The chemical problem at this site is how to cover a helical surface that mixes aliphatic side chains with polar and charged ones, burying the former without stranding the latter away from water. The target is a KH domain-containing protein from Bdellovibrio, possibly just one domain of it, and the binder is an 88-residue minibinder.

Target: MNDSAIPVFKMRPLPTATSDSSREEIRSLLHTIAQNLCNDHNNIQVSYTEGDKTTVYRIEVPTDLRGRLIGANGKTINALRVLLAAVAGTHGFRAVIDLVL

Starting binder: MSKVKKDIKEIVKVYRQVEKNEKLSEEKLKYIAKLLMRVVKHILKRYGMDDAIDEVEELLKEALSNKEGAKKFLKILSKRFEKELEED

Modelled complex:
Amino acid sequence: MNDSAIPVFKMRPLPTATSDSSREEIRSLLHTIAQNLCNDHNNIQVSYTEGDKTTVYRIEVPTDLRGRLIGANGKTINALRVLLAAVAGTHGFRAVIDLVL
Amino acid sequence: MSKVKKDIKEIVKVYRQVEKNEKLSEEKLKYIAKLLMRVVKHILKRYGMDDAIDEVEELLKEALSNKEGAKKFLKILSKRFEKELEED
């Protein structure tokens, strides 16, 4: 599956990040954002799996709140993906979102 | 480009102030949210994500509506940019 030479986002990484805690800090930010969007502080979980260059953030959202996170025509979740990609890029890694039931 | 550098320096300065003070006034929170918005727009432009700026801005208005989100965002950006400023 290596038939694309250019990532979906036009990412040019900044110098390598010096903090090992950046992925956890970004997870905590994503958790807060998802809670705010869904107006729910108890039923949302965010975790991540570290790859060599790509970190996959998984957001677990109750079915009845999923629409708040996705937004009309997927606009909200897409904006969140762009924000995450940009912030992670400033820390020297690629990040994607996997929205889990 | 000196405006972006000023905003980056301000991010680091404000984060240090927030670390020392647990309480944020509504006016300070609005100031912080505007500052974060400007820096995020710059980052998006740098990465060629200009067409998503409006949608990300709307997301950030929701995300930065409270102290917790604003503090976490400040921390993430401040840690990234502190090293850059030290080497100048």

All structures and binding outcomes here are computed by a model, and none has been measured. Each mutant is built on and compared with the template, meaning the best design so far. Edits always refer to binder residues.

## Mutant 1: L44K, R80E

L44K with R80E likely makes a much looser binder than the template. In the template, L44 on helix 2 grazes target V82 and A86, while R80 on helix 4 lies against target L14, T90 and H91 and hydrogen-bonds to the T90 backbone. The mutant has no reliable pose. Glutamate cannot donate that bond, and lysine brings charge near a nonpolar patch, so either could be responsible.

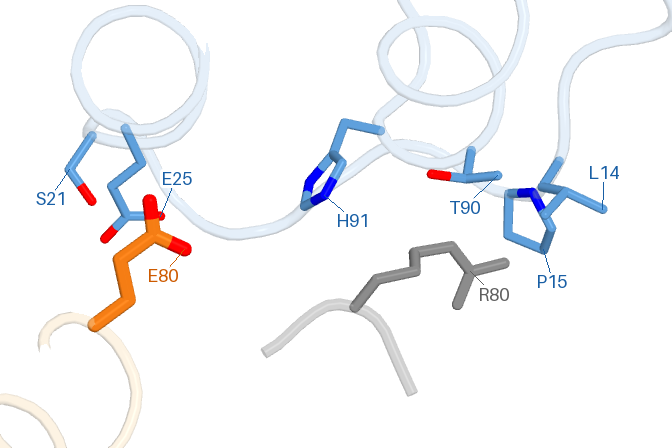
R80E overlaid on the template's pose near target L14, T90 and H91, with the old side chain gray, the new one orange and target residues blue. These views use one predicted model apiece and draw its polar contacts as dashes; the text follows the consensus of the predictions, so the two can differ.

## Mutant 2: Y47Q, F73Q

The Y47Q/F73Q mutant shows sharply reduced predicted binding. Binder Y47 covers target A86 and G89 and hydrogen-bonds to the target backbone, while F73 nests among target L29, L83 and V87. The model cannot place the mutant confidently. I suspect F73Q, which offers a polar amide to purely hydrocarbon neighbors, but this pair cannot settle it.

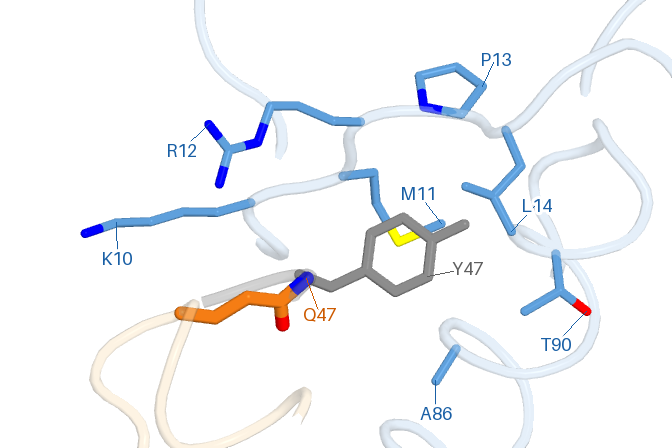
Y47Q overlaid on the template's pose, near target L14, A86 and T90.

## Mutant 3: E62I, K72I

With E62I and K72I, the modelled complex seems about as tightly bound. Binder I62 keeps glutamate's contact with target L37 and adds packing and a backbone hydrogen bond to target N36. Binder I72 still touches target S28 and L29 but gives up lysine's hydrogen bonds to S28 and T32. The pose shifts, and gains may offset losses. The template stays.

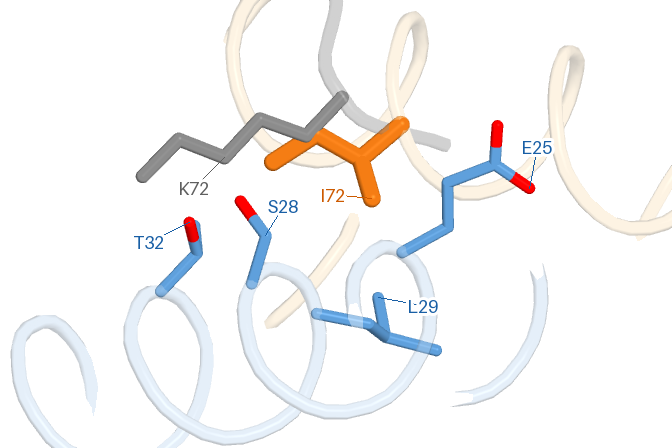
K72I beside target S28, L29 and T32.

## Mutant 4: M49D, R80K

For M49D with R80K, we'd expect weaker binding than the template's. Binder M49 rests on target V82, which the short, charged aspartate hardly reaches. K80 keeps the bond to the target T90 backbone but loses target L14. Elsewhere, binder L44 picks up V82, while Y47 leaves target A86 and N66 loses its bond to target N36. Poorer nonpolar cover around V82 is a plausible cause.

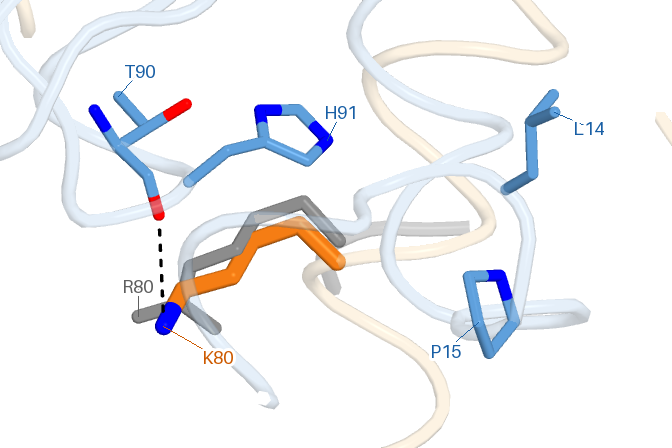
R80K near target L14, T90 and H91.

## Mutant 5: V40G, V56I

With V40G and V56I, predicted binding is greatly diminished. Binder V40 only brushes target L83, whereas V56 on helix 3 fits against target A79, V82 and L83. No trustworthy pose emerges. Glycine may destabilize helix 2, or isoleucine may crowd a snug spot.

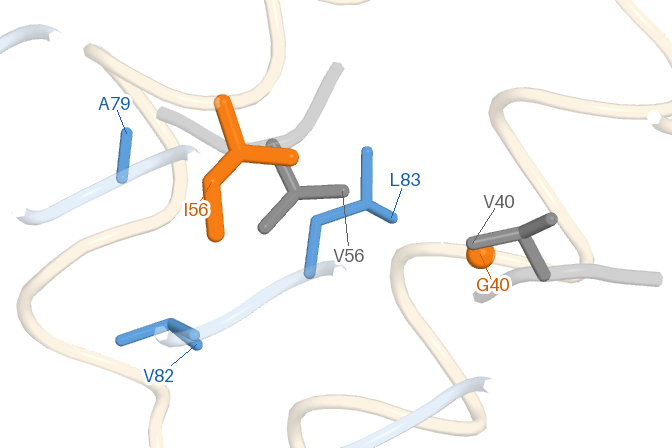
V56I and V40G by target A79, V82 and L83.

## Mutant 6: F73V, K79M

F73V with K79M likely loosens binding. Binder V73 reaches target L29 but falls short of L83 and V87. M79 trades lysine's salt bridge with target E25 for contact with target H91. Binder L59 gains target I33, but that apparently cannot make up for a less filled hydrophobic patch and a lost charge pair.

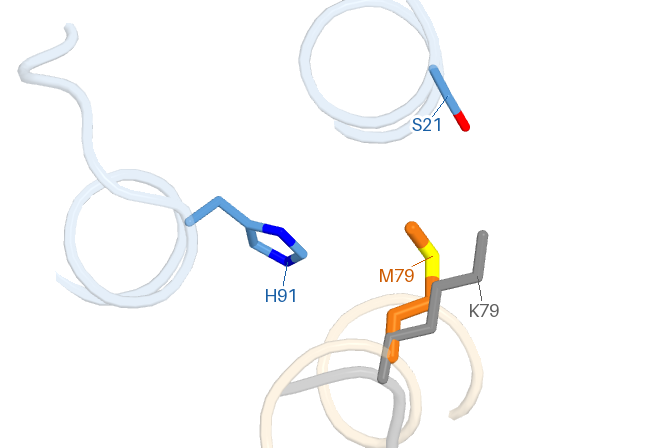
K79M near target S21 and H91, with the old binder overlaid on the new pose.

## Mutant 7: Y47Q, E62T

The Y47Q/E62T mutant shows essentially unchanged predicted binding. Binder Q47 still touches target A86 and now hydrogen-bonds to its backbone, replacing tyrosine's bonds to target G89 and T90. T62 keeps the contact with target L37. The template stays, but the tolerance of Y47Q here points to F73Q as the main problem in mutant 2.

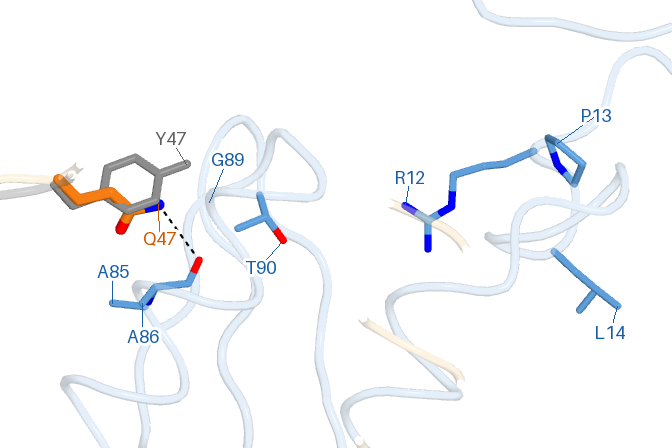
Y47Q beside target A86, G89 and T90.

## Mutant 8: V40S, L59T

With V40S and L59T, the modelled complex seems far more loosely bound. Binder S40 skims target L83 much as valine does. L59, however, spans target L37, A79, L80 and L83, and threonine retains only A79. Binder V56, L60 and F73 all lose L83 too. A new salt bridge from binder E58 to target K75 does not rescue it, which suggests that the hydrophobic center matters more.

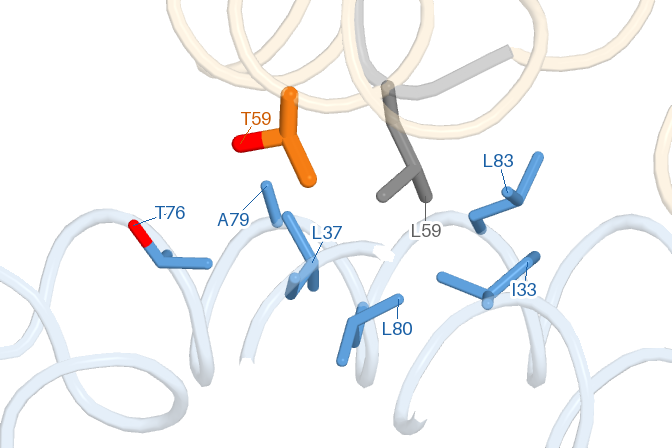
L59T among target L37, A79, L80 and L83.

## Mutant 9: V56T, K72G

For V56T with K72G, we'd expect much weaker binding. There is no dependable pose to inspect. Threonine has valine's shape but would point a hydroxyl at target A79, V82 and L83. Glycine removes the side chain that bonds to target S28 and T32, and may weaken helix 4. Both could contribute.

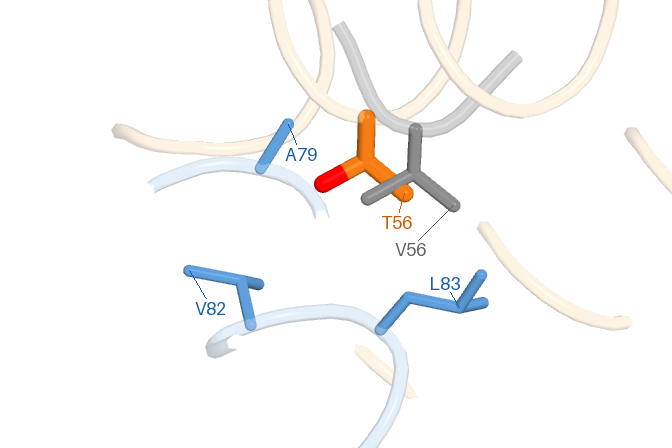
V56T facing target A79, V82 and L83.

## Mutant 10: I76G, K83S

With I76G and K83S, predicted binding drops steeply. Binder I76 sits among target E25, I26, L29 and H91, whereas binder K83 has no persistent partner. The mutant's placement is uncertain, but deleting a well-packed isoleucine mid-helix looks the likelier cause.

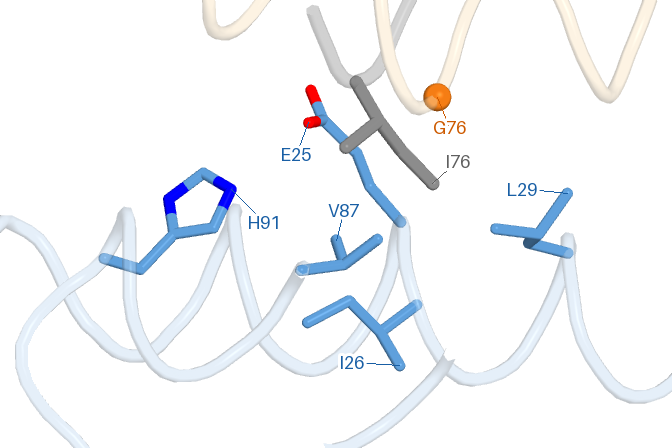
I76G near target E25, I26, L29 and H91.

## Mutant 11: L29H, A63I

L29H with A63I likely makes a tighter binder. Binder position 29 has no lasting target contact with either side chain. Position 63, on helix 3, touches target I33 before and after, and isoleucine plausibly buries more of it, though the edit is not isolated. Binder E58 gains a salt bridge to target K75, while L59 loses target L83 and several hydrogen bonds go, including those to target N36. The contacts only partly explain the gain. This becomes the template.

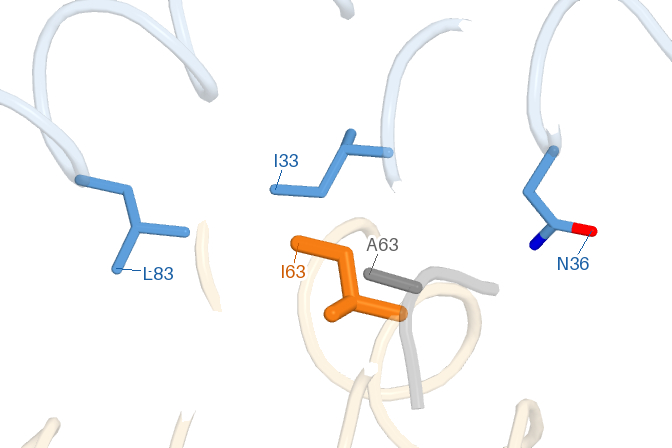
A63I beside target I33 and N36.

## Mutant 12: K72Y, K83D

The K72Y/K83D mutant shows strongly reduced predicted binding. Binder Y72 keeps a hydrogen bond to target S28 and contact with target L29, but loses the bond to T32. D83, like the lysine it replaces, has no regular partner, and binder E55 gains a bond to target N78. These small changes don't explain so large a drop.

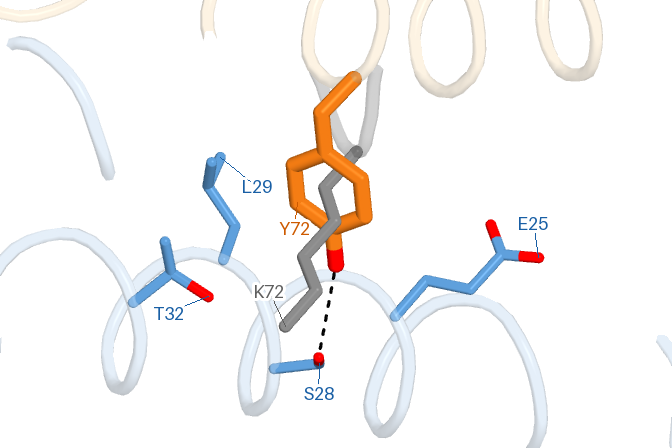
K72Y by target S28, L29 and T32.

## Mutant 13: N66I, G69Y

With N66I and G69Y, the modelled complex seems more loosely bound. Binder loop residue 66 is marginal to the interface either way. G69, on helix 4, scarcely meets the target, whereas tyrosine lies on target T32 and N36 and bonds to the T32 backbone. Meanwhile binder K72 loses target L29. The ring may be too bulky, or the loop may favor asparagine.

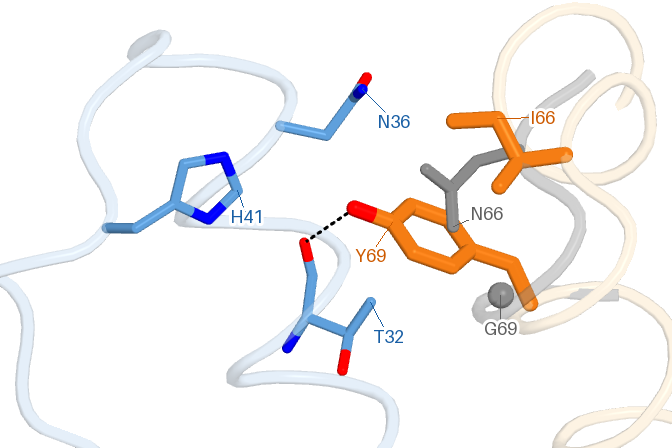
G69Y and N66I near target T32 and N36.

## Mutant 14: K45R, G69I

For K45R with G69I, we'd expect stronger binding than the template's. Binder position 45 makes no steady target contact before or after. I69 fills space that glycine leaves open, meeting target T32, N36 and also I33, which tyrosine misses. Binder I63 now reaches target L37, and R80 touches target L14. Aliphatic packing at 69 is the probable explanation, although K45R comes along with it. Both edits enter the template.

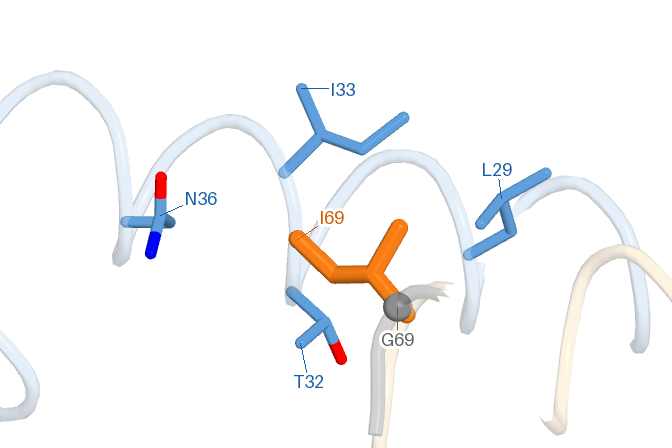
G69I against target T32, I33 and N36.

## Mutant 15: E26D, R80K

With E26D and R80K, predicted binding is preserved. Binder position 26 does not engage the target. K80 again loses target L14 but keeps T90, H91 and the backbone hydrogen bond. Lysine seems adequate, which shifts suspicion in mutant 4 toward M49D. The template is unchanged.

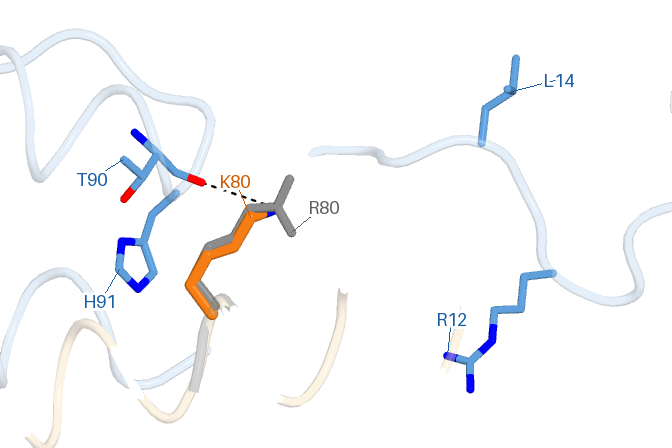
R80K next to target L14, T90 and H91.

## Mutant 16: F73Y, K79Q

F73Y with K79Q likely gives a looser binder. Binder Y73 retains target L29, L83 and V87, but brings a hydroxyl among them. Q79 loses lysine's salt bridge to target E25 and hydrogen bond to target S21. Binder K75 picks up contact with E25, and R80 loses target L14. As in mutant 6, positions 73 and 79 change together, so their effects cannot be separated.

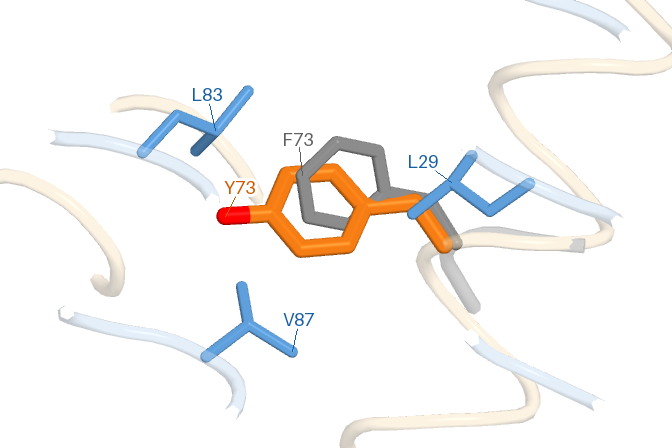
F73Y among target L29, L83 and V87.

## Mutant 17: A33S, I53V

The A33S/I53V mutant shows about the same predicted binding. Neither binder position holds a contact with the target before or after, so little change is unsurprising. Neither edit is kept.

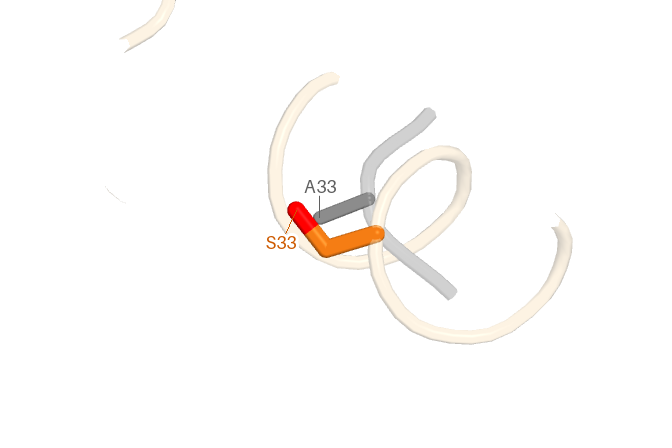
A33S, with no target residue close enough to draw.

## Mutant 18: Y47R, E55A

With Y47R and E55A, the modelled complex seems just as tightly bound. Binder R47 stays on target A86, loses G89 and bonds to the target A85 backbone. A55 gives up most of glutamate's contact with target K75. Binder M49 also loses target V82, and R80 loses target L14, with no apparent net cost. The template stays.

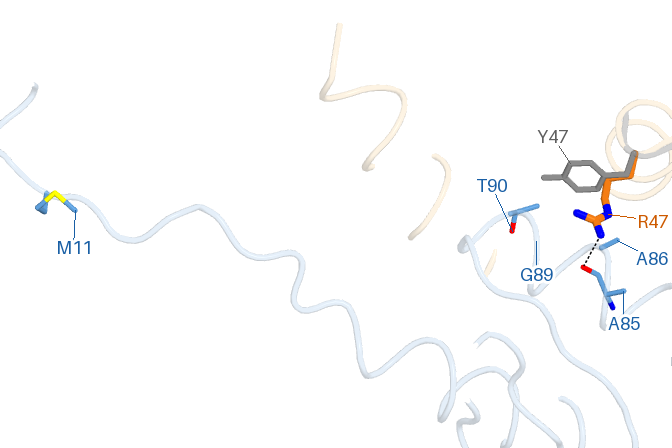
Y47R near target A85, A86 and G89.

## What this target wants

The best design is mutant 14, carrying L29H, K45R, A63I and G69I. It is predicted to bind far better than the start, with a confidently modelled interface.

Final binder: MSKVKKDIKEIVKVYRQVEKNEKLSEEKHKYIAKLLMRVVKHILRRYGMDDAIDEVEELLKEILSNKEIAKKFLKILSKRFEKELEED

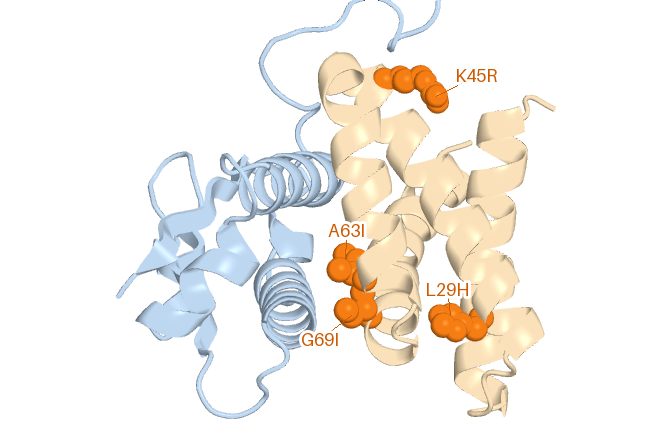
The final complex, with the target pale blue, the binder pale orange and side chains that differ from the start as orange spheres.

The predictions favor a hydrophobic center on binder helices 3 and 4: valine at 56 against target A79, V82 and L83, leucine at 59 against target L37 and L80, phenylalanine at 73 against target L29, L83 and V87, and isoleucine at 76 against target I26 and L29. Isoleucines at binder 63 and 69 extend it over target I33.

Around that center, they favor keeping binder K79 opposite target E25, arginine or lysine at 80 for the target T90 backbone, and a nonpolar side chain at 49 near target V82. Binder positions 47 and 62 accept varied chemistry, and 72 tolerates isoleucine alongside E62I.

Avoid shrinking the central side chains or making them polar, introducing glycine into the helices, and placing acids at binder 49 or 80. Tyrosine at 69 or 72 also appears only in mutants predicted to bind more weakly. Since every mutant carries paired edits, these preferences for individual positions remain inferences.